Student: The target's only tryptophan sits in a strand, at a site made of strands, loops and a helix. This is a bacterial DUF2188 domain-containing protein, and the binder is a nanobody.

Target: MNRKVYDIAKGHDGEWKGTLRGASRPSVSAPTKAQALERTVEIAKNASLSQVVIHKENGVIQNERTYGADPRRFPG

Starting binder: QVQLQESGGGLVQPGGSLRLSCAASGDISKFFLLGWYRQSPGKQRELVATIDNDGETDHVYSVKGRFTISRENAKNAWYLQMNSLKPEDTGVYYCHAWDYDFRSSWGQGTQVTVSS

This is the structural model for those sequences.
């Protein structure tokens, strides 16, 4: 339950944001999707359990990746 | 492991054109985001452009309208068409890809020099 989830999406100001779900402000703001992805992944890898969800401009999820160990995700 | 190799760099006059190619040793459909980066002497490597599996492209402001990224899945390759080159475009250009596990693959780089 304690997984940090970051959404990477294009904001209204035209910049790409990496935002921790539940946060009022993004952790990352960058001019391009790739730059936002690079910085957000770096942050997510430093957490004990995290997920990065990347969105296209139209909002559709493009890809996602979980970092770290989630005990509820490893039944063995 | 997929290996990436750039080609097409060289010396060109201001206003000239070059086309960079990135050849992958394997199927590029395993990547969700393909790109080009560059590094000028004494500076950090910076993004130039990206293209995804749906053909959606993004270019940094400094190259918009002059550079065009494209891809050719059948040849496991992607390209950077560089027009109206300026001395500030000088640097080592790297191709890059994100796979679906968010792992990065990098080429070794090709030198582009824009000088009179």
């Amino acid at each position: 339950m304690n997984r940090k989830v970051y959404d990477i999406a294009k904001g209204h100001d035209g910049e790409w944001k990496g935002t921790l779900r539940g946060a009022s402000r993004p952790s990352v703001s960058a001019p391009t999707k790739a730059q936002a992805l690079e910085r957000t992944v770096e942050i997510a890898k430093n957490a004990s359990l995290s997920q990065v969800v990347i969105h296209k401009e139209n909002g559709v999820i493009q890809n996602e990746r979980t970092y770290g160990a989630d005990p509820r995700r490893f039944p063995g | 492991q997929v290996q990436l190799q750039e080609s097409g760099g060289g010396l060109v006059q201001p206003g000239g054109s070059l086309r960079l190619s990135c050849a992958a040793s394997g199927d590029i459909s395993k990547f969700f985001l393909l790109g080009w980066y560059r590094q000028s002497p004494g500076k950090q490597r910076e993004l130039v452009a990206t293209i995804d599996n749906d053909g959606e492209t993004d270019h940094v402001y400094s190259v918009k309208g002059r550079f065009t990224i494209s891809r050719e899945n059948a040849k496991n390759a992607w390209y950077l068409q560089m027009n109206s080159l300026k001395p500030e475009d000088t640097g080592v250009y790297y191709c890059h890809a994100w796979d679906y596990d968010f792992r990065s693959s990098w080429g070794q780089g090709t030198q582009v020099t824009v000088s009179s």

Tutor: Numbering is sequential along each chain, with no antibody scheme. All the structures and binding outcomes here come from computation, and none from measurement.

Student: The starting binder has no reliable pose, so its residues have no known partners. Is there any predicted benefit from p.Asp58Phe, in its CDR2?

Tutor: None, it is a predicted liability. Trading a charge for a ring leaves the pose uncertain, so contacts can't say why.

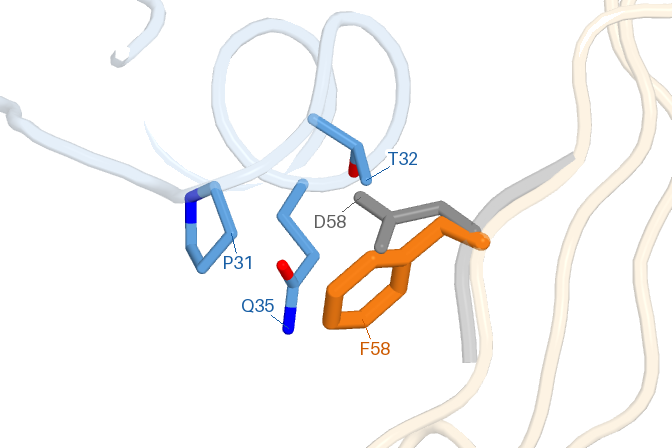
Overlay of p.Asp58Phe near target Pro31, Thr32 and Gln35, with the old side chain gray, the new one orange and target residues blue. Only one of the repeated predictions is pictured each time, with dashes for its possible hydrogen bonds; a bond that most other predictions lack is treated as absent in the text.

Student: Could p.Phe102Trp, in CDR3, cost the binder some of its grip?

Tutor: No, the modelled grip stays about as before, and the substitution isn't kept. The tryptophan does find a place, against target Leu37, Val41, Val52, Ile54 and Asn63 through Arg65, with a hydrogen bond to the Glu64 backbone.

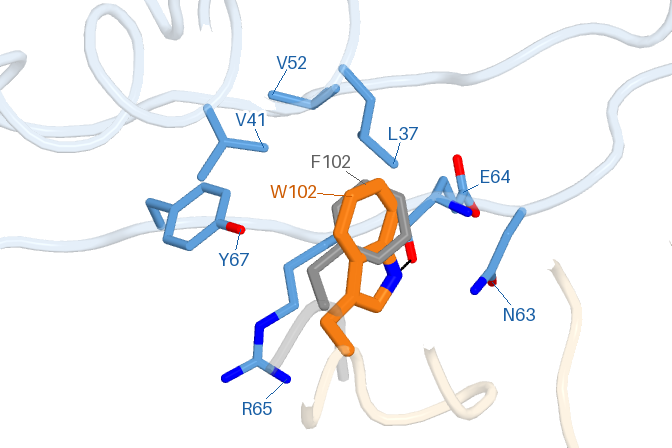
Binder p.Phe102Trp beside target Leu37, Val41, Val52 and Asn63 through Arg65.

Student: Is the p.Phe32Leu variant, in CDR1, predicted to bind worse than the running best?

Tutor: No, it is roughly equivalent. One hydrophobic side chain replaces another, and the pose stays unresolved.

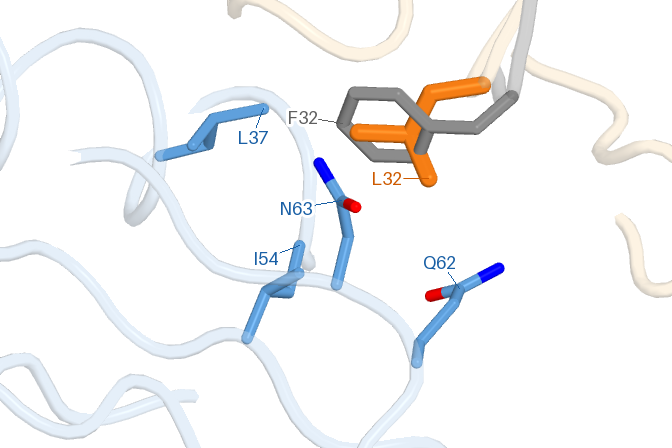
Binder p.Phe32Leu beside target Leu37, Ile54, Gln62 and Asn63.

Student: Do p.Asp52Ser in CDR2 and p.Phe102Val together reduce predicted binding?

Tutor: Yes, they reduce it. A charge and a ring both go, and with no dependable pose I can't separate their effects.

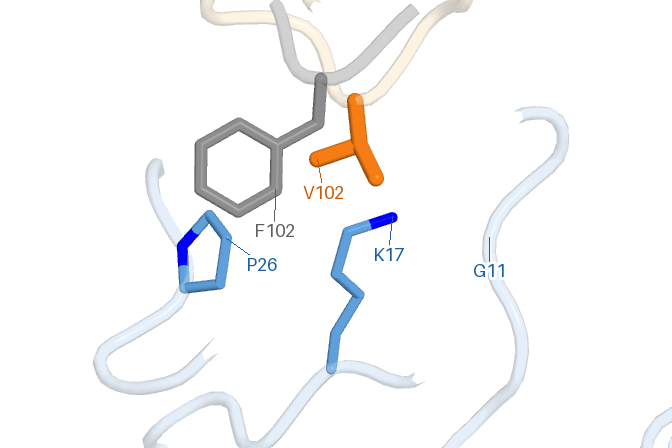
Overlay of p.Phe102Val with target Gly11, Lys17 and Pro26.

Student: In which direction do p.Leu33Val in CDR1 and p.Phe102Ser push binding?

Tutor: Downward in the prediction, again without a settled pose. Both pairs that shrink binder residue 102 lose ground, which hints that bulk matters there, though neither isolates it.

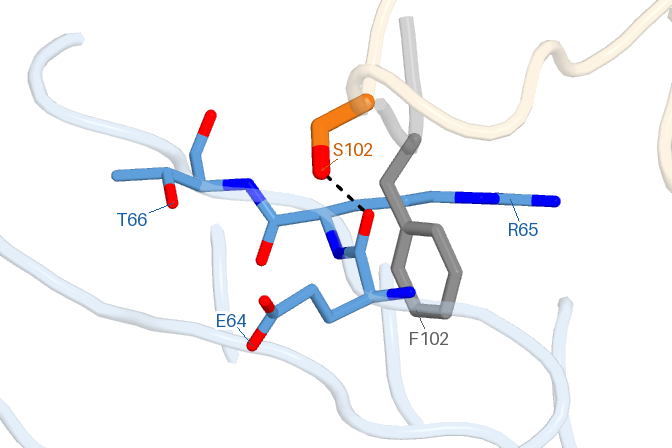
Overlay of p.Phe102Ser with target Glu64, Arg65 and Thr66.

Student: Any binding benefit from p.Tyr100Phe, in CDR3?

Tutor: No predicted benefit, no harm. Dropping the hydroxyl leaves the placement unclear, and the starting sequence remains the running best.

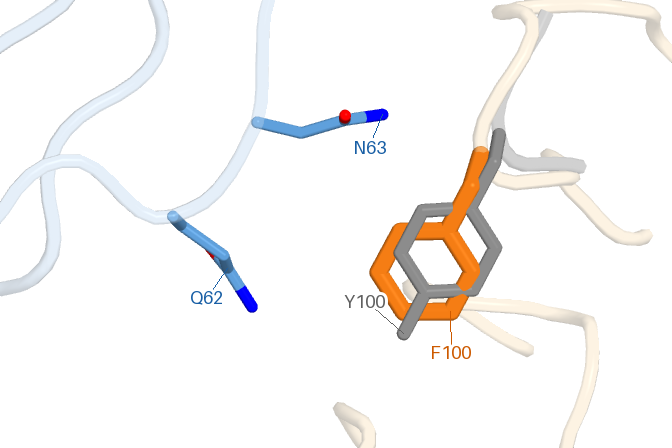
Binder p.Tyr100Phe beside target Gln62 and Asn63.

Student: Could p.Glu56Arg in CDR2, with p.Tyr100Arg, cost some grip?

Tutor: Yes, the computed grip loosens. The pair adds considerable positive charge, but there are no trustworthy contacts to explain the loss.

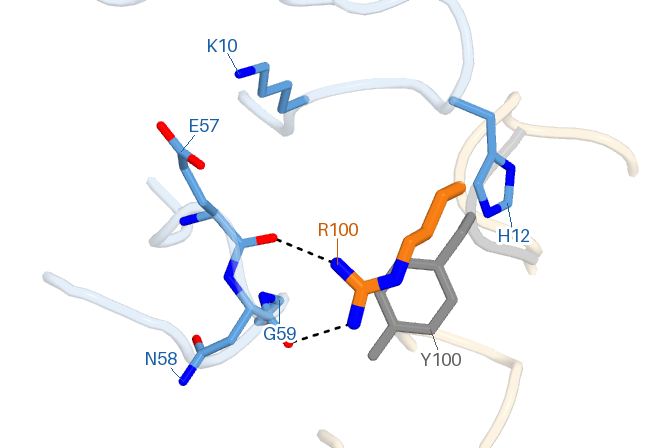
Overlay of p.Tyr100Arg with target Lys10, His12 and Glu57 through Gly59.

Student: Is the variant with p.Phe32Val and, in CDR3, p.Trp98Leu worse than the running best?

Tutor: Yes, it is predicted to be worse, with no firm pose. Losing two aromatic rings may remove useful packing surface, but either could be responsible.

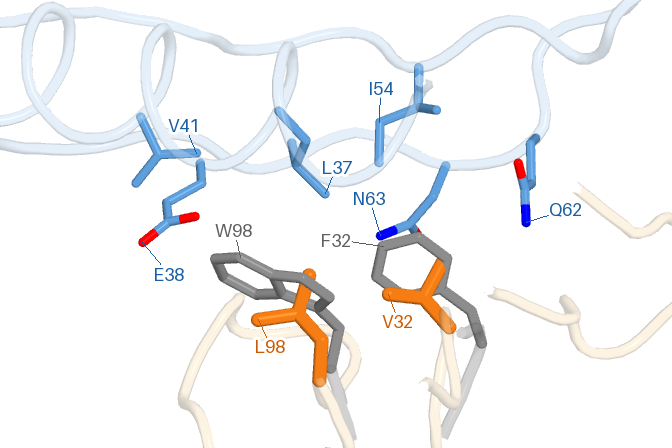
Binder p.Phe32Val and p.Trp98Leu beside target Leu37, Glu38, Val41, Ile54, Gln62 and Asn63.

Student: Does p.Thr50Asn, in CDR2, reduce binding?

Tutor: No, it increases predicted binding, and this becomes the running best. The binder now has a defined pose, with Asn50 hydrogen-bonding to the backbone of target Lys33 and Ala34 and resting against Ala34. Those residues begin a helix, where backbone groups typically lack partners. An amide reaches farther than threonine's hydroxyl and may satisfy them better.

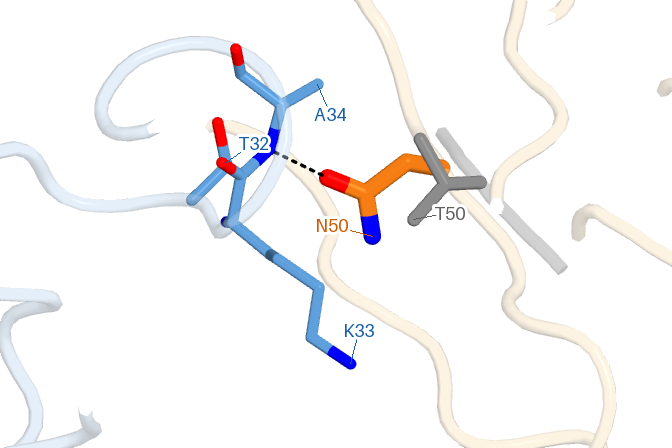
Binder p.Thr50Asn beside target Thr32, Lys33 and Ala34.

Student: Binder Leu33 lies against that same Lys33 and Ala34, which Asn50 holds by the backbone. Which way do p.Leu33Lys and p.Asn50Arg push binding?

Tutor: Steeply downward in the prediction, and the pose is lost. Two long positive side chains near the target's Lys33 could bring both repulsion and crowding, but the blame can't be divided.

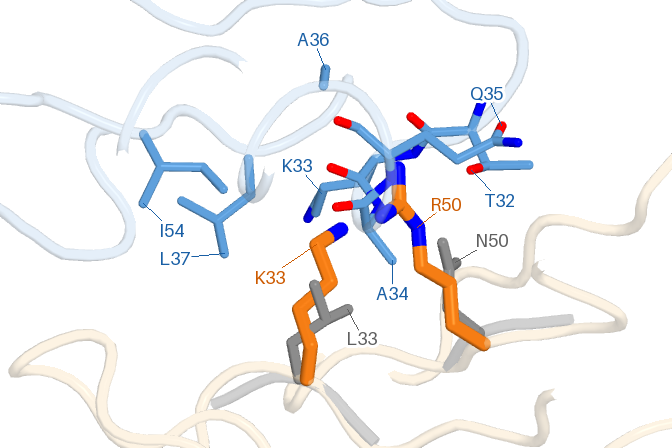
Overlay of p.Leu33Lys and p.Asn50Arg with target Thr32 through Leu37.

Student: In CDR2, binder Asp54 touches target Lys56 and forms a salt bridge with it. Any benefit from p.Asp54Arg?

Tutor: None. It is a large predicted liability, and no reliable pose survives. This substitution stands alone, and the likely cause is that attraction to the lysine turns into repulsion.

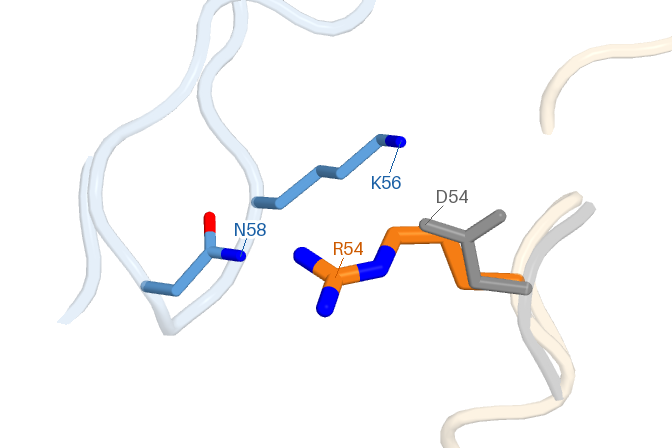
Overlay of p.Asp54Arg with target Lys56 and Asn58.

Student: In the binder's CDR1, Ser29 has no lasting contact, while Phe32 sits against target Leu37, Ile54, Gln62 and Asn63. Could p.Ser29Gly with p.Phe32His cost some grip?

Tutor: Yes, the modelled grip loosens greatly and the pose becomes uncertain. Histidine may be too polar for the leucine and isoleucine, or glycine may make the loop too flexible.

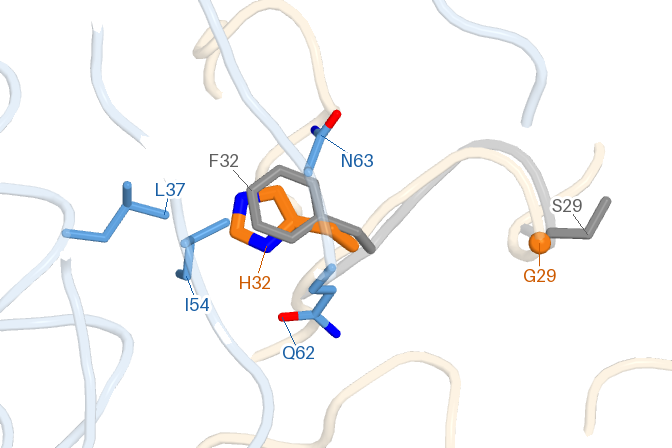
Overlay of p.Ser29Gly and p.Phe32His with target Leu37, Ile54, Gln62 and Asn63.

Student: Binder Tyr100 leans on target Asn63 and makes a backbone hydrogen bond to it. Binder Phe102 contacts target Leu37, Val41, Val52 and Asn63 through Arg65. Is the variant with p.Tyr100Phe and p.Phe102Trp worse than the running best?

Tutor: No, it is predicted to be far better, and both are carried forward. Phe100 keeps the hydrogen bond but not the packing. Trp102 trades target Val41 and Val52 for Ile54 and bonds to the Glu64 backbone, while binder Trp98 leaves target Glu38. Tryptophan offers a broad face and a ring NH that phenylalanine lacks, which may suit a greasy patch bordered by backbone. Each substitution was neutral in the starting binder, so they may need each other, or Asn50.

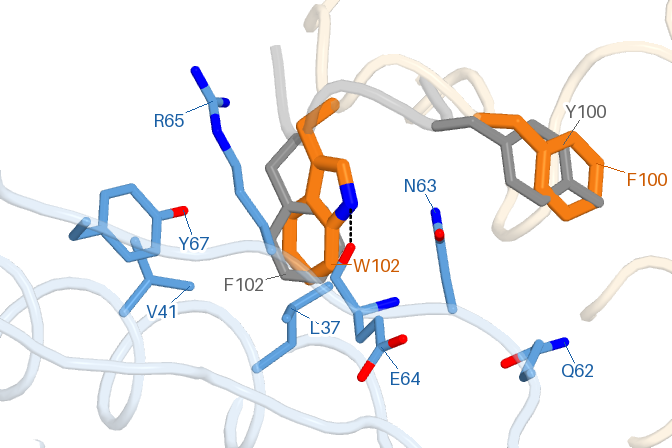
Binder p.Tyr100Phe and p.Phe102Trp beside target Leu37, Val41 and Gln62 through Arg65.

Student: Binder Phe32 still touches target Leu37, Ile54, Gln62 and Asn63. Binder Glu56 lies against target Glu57 and bonds to its backbone, despite their like charges. Do p.Phe32Ile and p.Glu56Tyr reduce binding?

Tutor: Yes, they sharply reduce predicted binding, leaving no dependable pose. Removing a like-charge pairing sounds helpful, but tyrosine may fit that loop poorly, or isoleucine may cover too little.

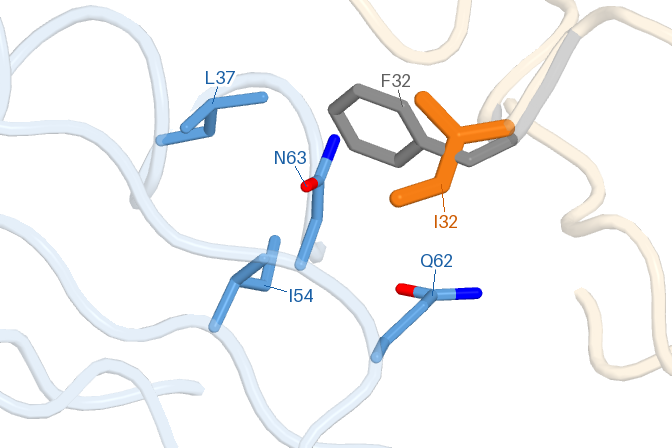
Overlay of p.Phe32Ile with target Leu37, Ile54, Gln62 and Asn63.

Student: With Phe32 back in those contacts, and binder Asn53 in CDR2 hydrogen-bonding to target Gln62, in which direction do p.Phe32Ile and p.Asn53Pro push binding?

Tutor: Upward in the prediction, giving a new running best. Ile32 makes a backbone hydrogen bond to target Gln62 and touches Asn63, while Pro53 rests on Gln62. Binder Leu33, Asp52 and Trp98 gain packing on target Leu37, Lys33 and Val41, respectively. Binder Tyr37 loses target Glu38, and Glu56 loses its backbone bond. The interface seems to resettle, perhaps with proline stiffening CDR2, but neither substitution earns sole credit. Since isoleucine is tolerated here, suspicion for the previous step shifts toward Tyr56, unless proline compensates for it.

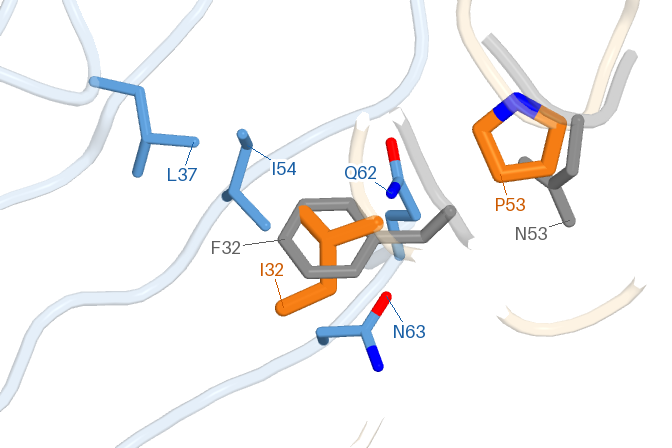
Binder p.Phe32Ile and p.Asn53Pro beside target Leu37, Ile54, Gln62 and Asn63.

Student: Binder Phe100 now only grazes target Asn63. Any benefit from p.Phe100Tyr?

Tutor: None, it is a predicted liability and isn't kept. Tyr100 holds no consistent contact, though binder Glu56 regains its bond to the backbone of target Glu57, and binder Asp58 comes near that same negative side chain. The contacts don't clearly explain the loss. The hydroxyl, neutral in the starting binder, seems to matter only in some surroundings.

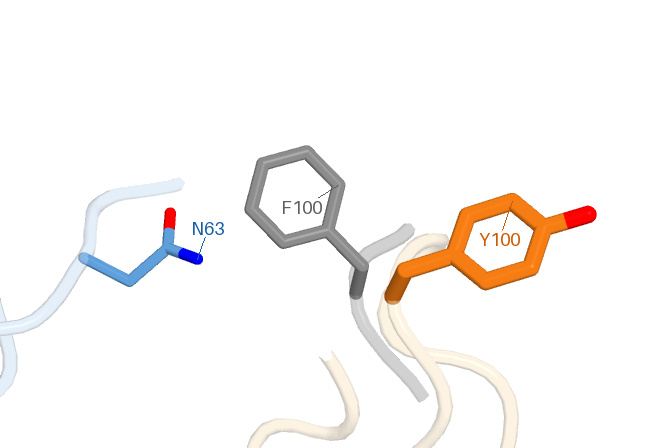
Binder p.Phe100Tyr beside target Asn63.

Student: Which design comes out best overall?

Tutor: The one carrying p.Phe32Ile, p.Thr50Asn, p.Asn53Pro, p.Tyr100Phe and p.Phe102Trp. It has a confidently modelled interface and is predicted to bind far better than the start.

Final binder: QVQLQESGGGLVQPGGSLRLSCAASGDISKFILLGWYRQSPGKQRELVANIDPDGETDHVYSVKGRFTISRENAKNAWYLQMNSLKPEDTGVYYCHAWDFDWRSSWGQGTQVTVSS

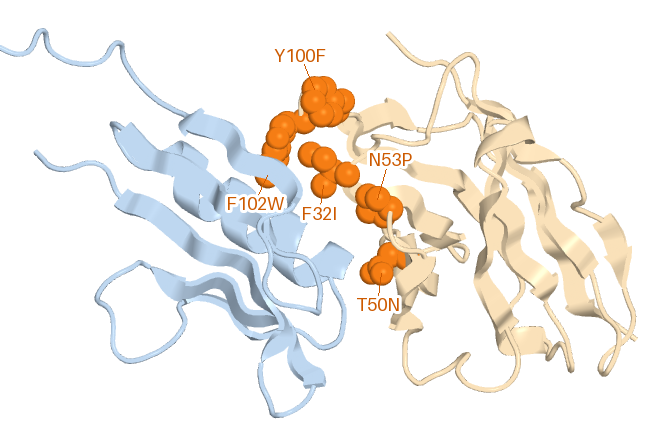
The whole final complex, with the target pale blue, the binder pale orange and the side chains that differ from the start as orange spheres.

Student: So what does this target want from a binder?

Tutor: The predictions favor two anchors. At the start of the target's helix, they favor an amide at binder position 50, bonding to the Lys33 and Ala34 backbone, with binder Leu33 and framework Leu47 packed nearby. Between helix and strands, they favor a large aromatic at binder position 102, where tryptophan covers target Leu37, Val41, Val52 and Ile54 and bonds to the Glu64 backbone, supported by binder Trp98.

Around these anchors, the favored design has acidic side chains: Asp52 pairs with target Lys33, Asp54 lies against target Lys56, and Asp58 hydrogen-bonds to the target's lone tryptophan, Trp16. Binder Ile32 and Pro53 together meet target Gln62, binder Asp101 makes a backbone hydrogen bond to target Arg65, and phenylalanine is preferred to tyrosine at binder position 100.

The predictions disfavor arginine at binder position 54 and phenylalanine at 58. On the weaker evidence of paired substitutions, they also disfavor positive charges at 33 and 50, histidine at 32, replacing Glu56, and shrinking 98 or 102.